Q: Which surface of the target does this binder cover?

A: The target is a DUF4224 domain-containing protein from Cyanophyceae. The binder, an antibody Fv, covers the end of a helix, the following loop and nearby strands. All structures and binding outcomes here are computed predictions, not laboratory measurements.

Q: Here is the target: MQTKSPILYHDELEKAAIGGWLLSTAEIKHLIGVKPYCQKGSNIYTRGSWQFIKAGQIGGAIGWIVEKINHGNLTTSDEYK

And the starting binder: VH: QVQLVQSGAEVKKPGSSVKVSCKASGGSLKYHPISWVRQAPGQGLEWMGWIHQSRDYANYAQKFQGRVIITADESSNTAYMELNSLKSEDTAVYYCAKRASKEDVDDNNGILLFFGIWGQGTMVTVSS VL: DIVLTQTPLSLPVSLGDQASISCRSSQSLLYNDGNNYLHWYLQKPGQSPKLLIYKASNRFSGVPDRFSGSGSGTDFTLKISRVEAEDLGVYFCSQLDLDLRATFGAGTKLELK

In silico complex, binder last:
Amino acid sequence: MQTKSPILYHDELEKAAIGGWLLSTAEIKHLIGVKPYCQKGSNIYTRGSWQFIKAGQIGGAIGWIVEKINHGNLTTSDEYK
Amino acid sequence: QVQLVQSGAEVKKPGSSVKVSCKASGGSLKYHPISWVRQAPGQGLEWMGWIHQSRDYANYAQKFQGRVIITADESSNTAYMELNSLKSEDTAVYYCAKRASKEDVDDNNGILLFFGIWGQGTMVTVSS
Amino acid sequence: DIVLTQTPLSLPVSLGDQASISCRSSQSLLYNDGNNYLHWYLQKPGQSPKLLIYKASNRFSGVPDRFSGSGSGTDFTLKISRVEAEDLGVYFCSQLDLDLRATFGAGTKLELK
Repeated sequence: MQTKSPILYHDELEKAAIGGWLLSTAEIKHLIGVKPYCQKGSNIYTRGSWQFIKAGQIGGAIGWIVEKINHGNLTTSDEYK
Repeated sequence: QVQLVQSGAEVKKPGSSVKVSCKASGGSLKYHPISWVRQAPGQGLEWMGWIHQSRDYANYAQKFQGRVIITADESSNTAYMELNSLKSEDTAVYYCAKRASKEDVDDNNGILLFFGIWGQGTMVTVSS
Repeated sequence: DIVLTQTPLSLPVSLGDQASISCRSSQSLLYNDGNNYLHWYLQKPGQSPKLLIYKASNRFSGVPDRFSGSGSGTDFTLKISRVEAEDLGVYFCSQLDLDLRATFGAGTKLELK
């Protein structure tokens, strides 16, 4: 059985961010152990060094783009756009 | 790097259907939405819809809802676009396209919301 | 849907001319990260569109510096400081939103007089 460690989550999230993957809420929950959610007026969920940005729907579920947070690259989108 | 290779040109009669394929090489389409865009001769580009390869459900432009079926097959790394009830106005080049990733564009300011890789296009001619 | 309006639709030039192409968006493309998500493609005859400028002003790799993009919000401009023969073709502005839905301007054909 694969043990869950911070290094393992980091590697998969890194692949997602570099690869431009679109992941479902369930897929992100599988990777990080919690469901991403956005506060009212936000399309971004932040956890640790990662951002998860709402982007479309995958079969009725919210799709998420993964970004690695770094200074100068913090992104937010107004959900009224 | 990923390349998108589309099926060959097709000549169709009005009322028939066409199914165009878009196969990825040099990388997997898993987790990568594929969009379909068409261009009538001498005209602009028209987005048709997109699909996530791991799902049975696509997102469509309103104009094409009900007439286009976009599918994908993960085992063959291929996306498909099927257009039904063809009319002469459907004569166009049909492209598949993938959103740019950091493998395509080395940019860390914001997100990448543009197409980075296009298939070569598939000409579909509808004539009686 | 976001509508992109390009002007002119045809731009006849002589080689060496400066060229300027406008794109106006029906909605602001300025996101709260400070980026304008408006992009420019060049399509040469018989070819797929190719990325030229992304996020209003960033040149894609290999694009000569005679190409520049500017603008913010709803009004954007692509300029070519000295047109060369390889620059001839159709220029499209484009946006892809957070629902991954795309729209394109009608295109501007850059052609010799």

With each chain numbered sequentially, where do they meet?

A: Target Leu22 lies among heavy Pro33, Trp50 and His52 and light Leu100. Heavy CDR3 reaches target Ile18 through Gly20, as well as Ile53, Ile65 and Glu67. This design is our first incumbent, the best so far, against which a variant is judged.

Q: After heavy Y31K/G110A and light L30D, how well does it bind?

A: Far less well, by prediction. In CDR1, heavy Lys31 keeps the tyrosine's contacts with target Trp21, Leu22 and Leu23 and adds a salt bridge to Glu27. But the pose shifts, and heavy Asn59 loses its hydrogen bond to target Gln57. The other replaced positions make little contact, though no single replacement can be blamed.

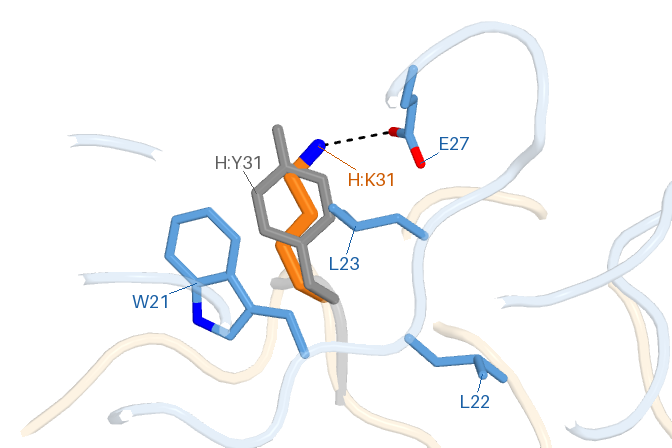
Heavy Y31K, old side chain gray and new orange, with target Trp21, Leu22, Leu23 and Glu27 in blue. Dashes in these pictures mark polar contacts in a single prediction; a bond that most other predictions lack is treated as absent in the text.

Q: Does light L30P undermine what the incumbent does well?

A: No, it is predicted to keep pace. Neither leucine nor proline at this CDR1 position has lasting contact with the target. The incumbent stays.

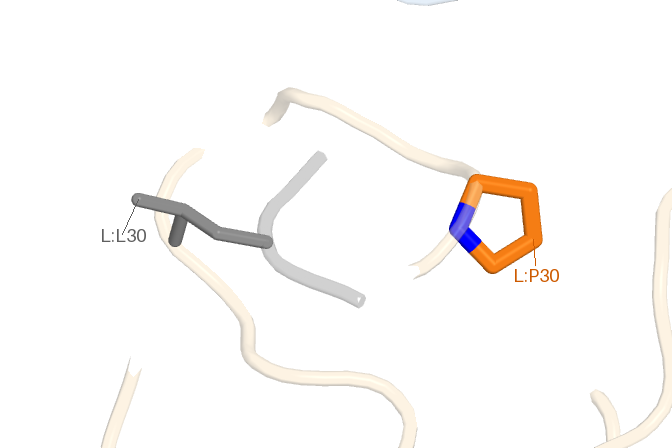
Light L30P, with the old binder laid onto the new pose and no target residue near enough to draw.

Q: Is heavy P33H/N59K with light L98F an upgrade?

A: More of a sidegrade in the predictions, so it is not kept. Light Phe98 adds packing against target Ile53, and heavy His33 hydrogen-bonds to the backbone of target Gln57 as heavy position 59 stops doing so. Heavy Trp50 and His52 no longer pack against target Leu22, so gains and losses may cancel.

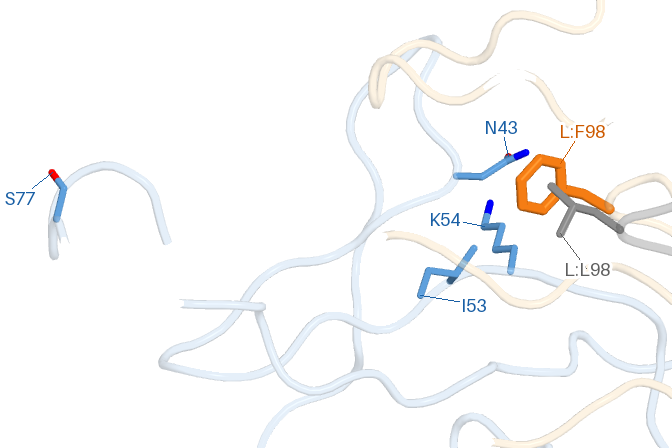
Light L98F with target Asn43, Ile53, Lys54 and Ser77.

Q: Up, down or flat: where do heavy Y31L/P33Y and light Y31R take binding?

A: Down, as modelled. Heavy Leu31 preserves the tyrosine's contacts, but heavy Tyr33 only grazes target Leu22, where proline sits snugly. Heavy Ile111 also leaves target Glu67, while light position 31 stays unengaged. The bulky ring may fit poorly, but its effect is not isolated.

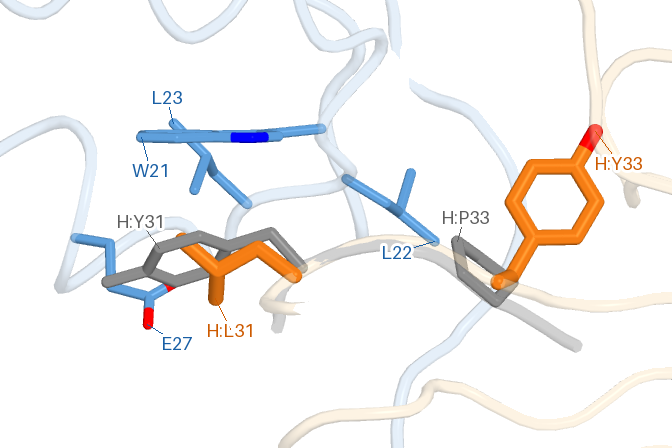
Heavy Y31L/P33Y with target Trp21, Leu22, Leu23 and Glu27.

Q: What happens to binding with heavy S101T?

A: Predicted binding increases, and this becomes the incumbent. In CDR3, serine rests against target Gly19, while threonine also reaches Gly20. Glycines leave their backbone accessible, which may suit the extra methyl group. Elsewhere, heavy Ile111 and light Tyr31 gain packing with target Tyr80, and light Asn32 hydrogen-bonds to the backbone of target Glu79.

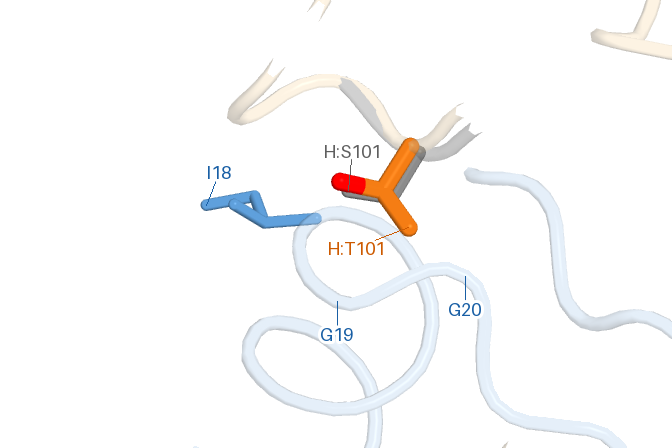
Heavy S101T with target Ile18, Gly19 and Gly20.

Q: How well does it bind after light Y31D?

A: Less well, the prediction suggests. Tyrosine lies against target Tyr80 and Lys81, whereas the short, charged aspartate finds no stable partner. Light Asn32 also loses its hydrogen bond. The ring probably helps hold the target's tail.

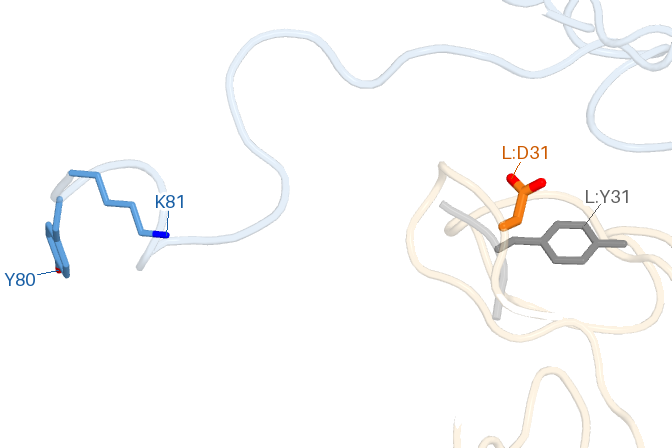
Light Y31D with target Tyr80 and Lys81.

Q: Do heavy Y31N/E103Y and light N32S undermine the incumbent?

A: Yes, predicted binding suffers badly. Heavy Asn31 keeps the backbone bond to target Leu22 but loses packing with Leu23 and Glu27. Light Ser32 gives up target Leu74 and Glu79. Heavy Tyr103 gains packing with target Ile18 and Gly19, apparently too little to compensate.

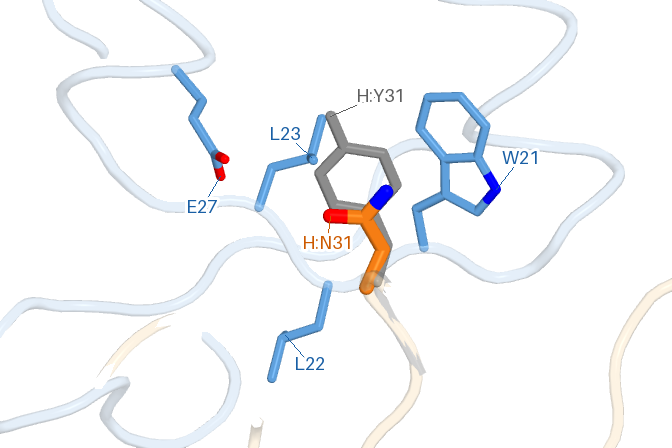
Heavy Y31N with target Trp21, Leu22, Leu23 and Glu27.

Q: Is heavy R99D an upgrade?

A: No, a severe predicted downgrade. This CDR3 arginine donates a hydrogen bond to the backbone of target Gly20. Aspartate is shorter, oppositely charged and unable to donate that bond, a plausible cause. The variant cannot be placed reliably on the target, so its contacts are unknown.

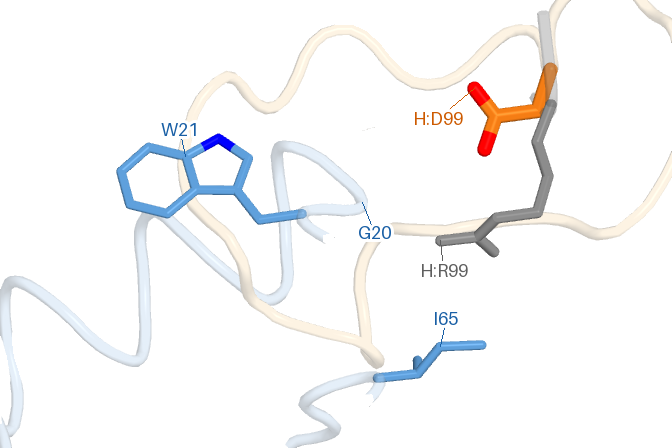
Heavy R99D laid onto the earlier design's pose, with target Gly20, Trp21 and Ile65.

Q: Up, down or flat for heavy I111Y?

A: Sharply down, as computed. The CDR3 isoleucine touches target Glu67 and Tyr80, whereas tyrosine meets Ile44 and Ile53. Heavy Trp50 loses target Leu22, and heavy Asn59 loses its hydrogen bond, suggesting that the larger ring disturbs the wider fit.

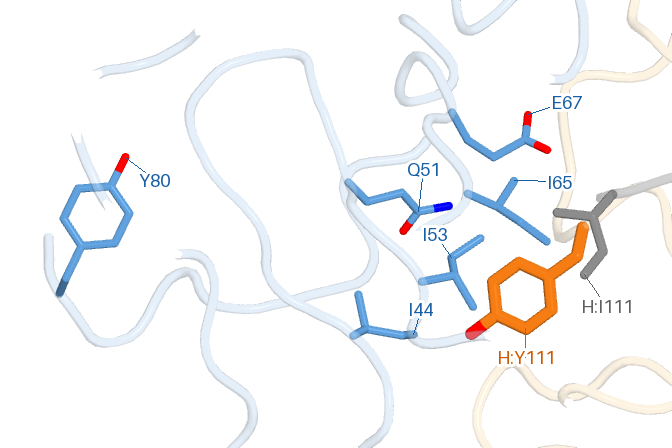
Heavy I111Y with target Ile44, Ile53, Glu67 and Tyr80.

Q: Suppose heavy P33I/R55K/T101S comes in. What happens to binding?

A: It is predicted to increase, making this the incumbent. Heavy Ile33 keeps a hydrophobic contact with target Leu22. In CDR2, heavy Lys55 retains packing with target Ile58 and forms a salt bridge to Glu27, which arginine makes in the starting design but not in the previous incumbent. Heavy position 101 returns to serine and loses target Gly20, and light Asn32 loses its hydrogen bond. The credit belongs to the combination.

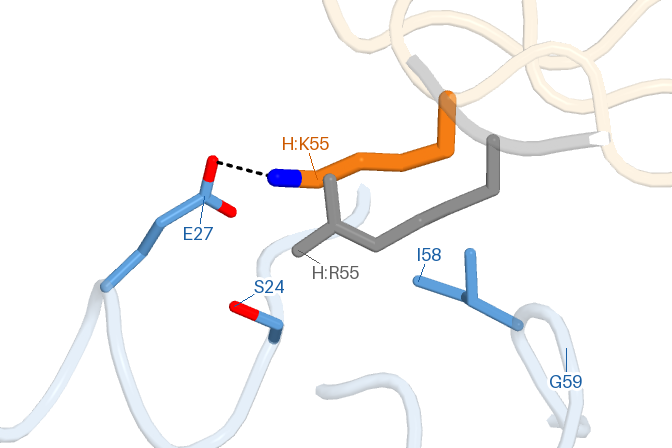
Heavy R55K with target Ser24, Glu27, Ile58 and Gly59.

Q: After heavy R99K/K102L and light D99E, how well does it bind?

A: Much less well, by prediction. Heavy Lys99 loses arginine's hydrogen bond to target Gly20 and only brushes Ile65, so positive charge alone may not suffice. Heavy Leu102 still holds target Ile18 but cannot form lysine's salt bridge to Glu67. Light position 99 stays marginal. Either heavy replacement could be responsible.

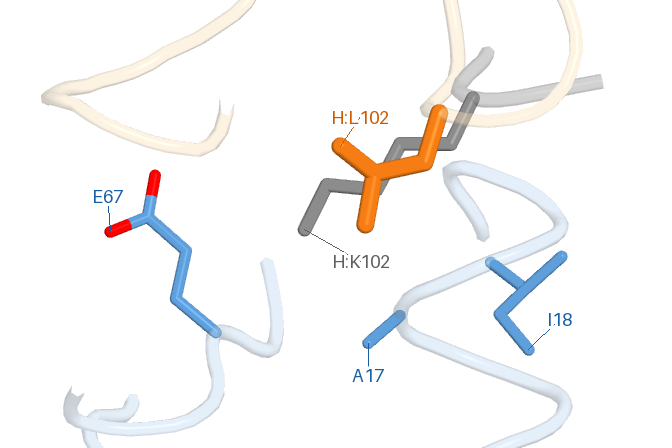
Heavy K102L with target Ala17, Ile18 and Glu67.

Q: Does heavy G110K undermine the incumbent?

A: No, modelled binding keeps pace. Glycine skims target Glu67, while lysine reaches Asn73. That added CDR3 contact brings no evident benefit, and the incumbent stays.

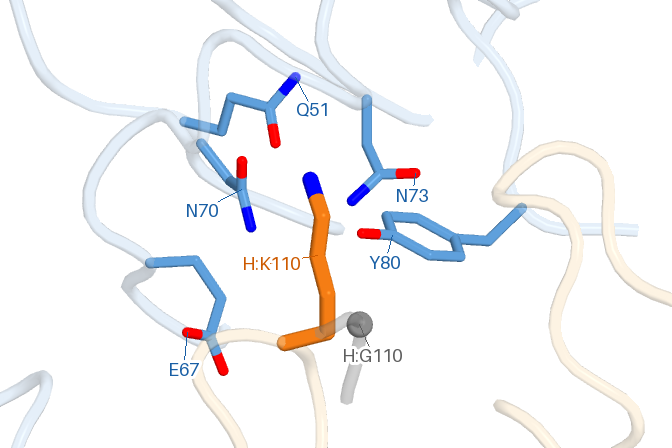
Heavy G110K with target Glu67, Asn70 and Asn73.

Q: Is heavy K30L/Y31D/Y57H an upgrade?

A: No, a large downgrade is predicted. Heavy positions 30 and 57 keep similar contacts, but heavy Asp31 loses target Leu23. A carboxylate may be unwelcome beside that hydrophobic patch and target Glu27, though the accompanying replacements could contribute.

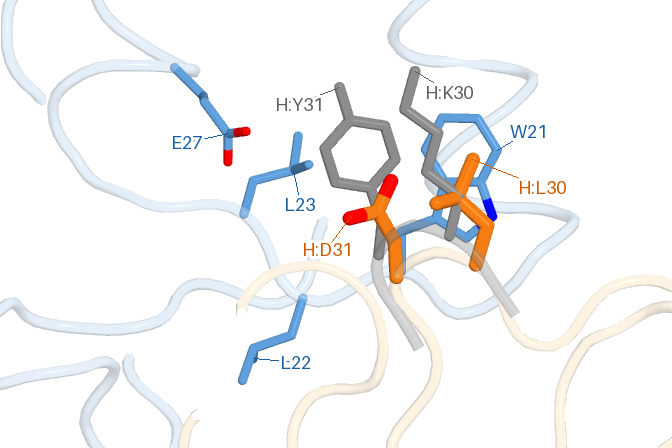
Heavy K30L/Y31D with target Trp21, Leu22, Leu23 and Glu27.

Q: Up, down or flat for heavy Y31D/S101R/L113I?

A: Far down, as predicted. In the incumbent, heavy Tyr31 covers target Trp21 and Leu23, heavy Ser101 meets target Gly19, and heavy Leu113 just reaches target Ile65. No dependable pose emerges for the variant, so contacts cannot explain the drop.

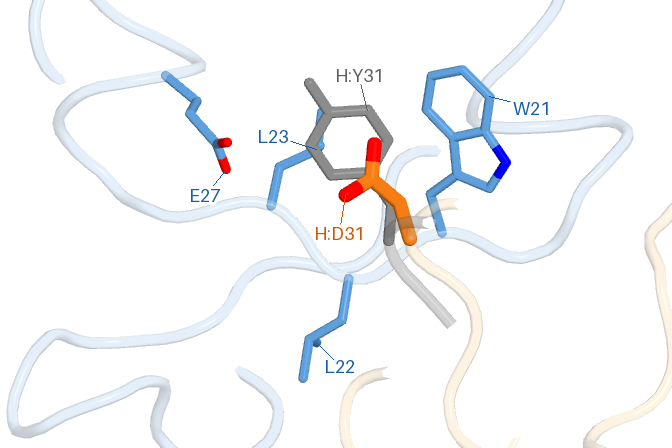
Heavy Y31D with target Trp21, Leu22, Leu23 and Glu27.

Q: What happens with heavy S101K/G110K/I111T?

A: Binding is expected to decrease. The pose shifts, and heavy Lys101 takes over the backbone bond to target Ile18 from heavy Lys102. Heavy Thr111 trades hydrophobic packing with target Ile53 and Ile65 for contact with Glu67, while heavy Lys110 hardly engages. Heavy Trp50 and Asn59 lose contacts too, so the rearrangement seems to cost more than it gains.

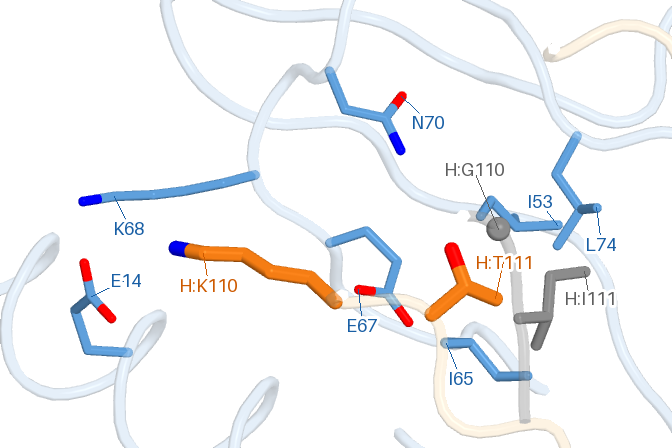
Heavy G110K/I111T with target Ile53, Ile65, Glu67 and Lys68.

Q: Which design comes out best overall?

A: The one carrying heavy P33I/R55K, with S101T reverted. It is predicted to bind better than the start, with moderate confidence in its interface. Its sequence is: VH: QVQLVQSGAEVKKPGSSVKVSCKASGGSLKYHIISWVRQAPGQGLEWMGWIHQSKDYANYAQKFQGRVIITADESSNTAYMELNSLKSEDTAVYYCAKRASKEDVDDNNGILLFFGIWGQGTMVTVSS VL: DIVLTQTPLSLPVSLGDQASISCRSSQSLLYNDGNNYLHWYLQKPGQSPKLLIYKASNRFSGVPDRFSGSGSGTDFTLKISRVEAEDLGVYFCSQLDLDLRATFGAGTKLELK

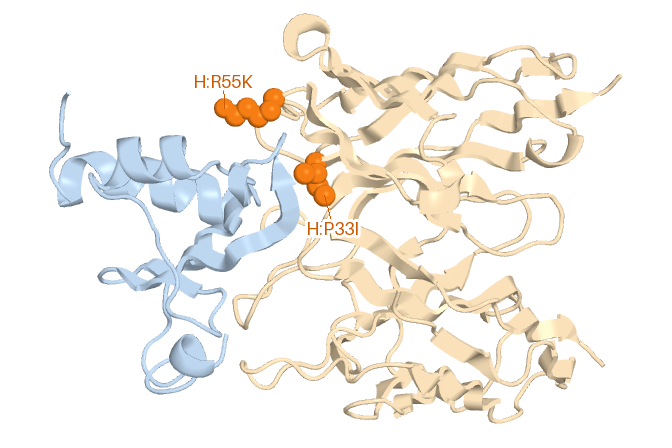
The final complex, target pale blue and binder pale orange, with the heavy P33I/R55K side chains as orange spheres.

Q: What does this target want from a binder?

A: The predictions favor enclosing target Leu22 with heavy Ile33, Trp50 and His52 and light Leu100, and covering target Trp21 and Leu23 with aromatic heavy Tyr31. Every variant replacing that tyrosine fares worse, although each carries other replacements.

They also favor heavy Arg99 bonding to the backbone of target Gly20, heavy Asn59 to that of target Gln57, and lysines at heavy 55 and 102 facing target Glu27 and Glu67. Small serine or threonine suits heavy 101 beside the target's glycines, isoleucine suits heavy 111 against the strands, and tyrosine suits light 31 by the tail.

They disfavor aspartate at heavy 99 or light 31, tyrosine at heavy 111, and new contacts that come at the price of shifting the pose.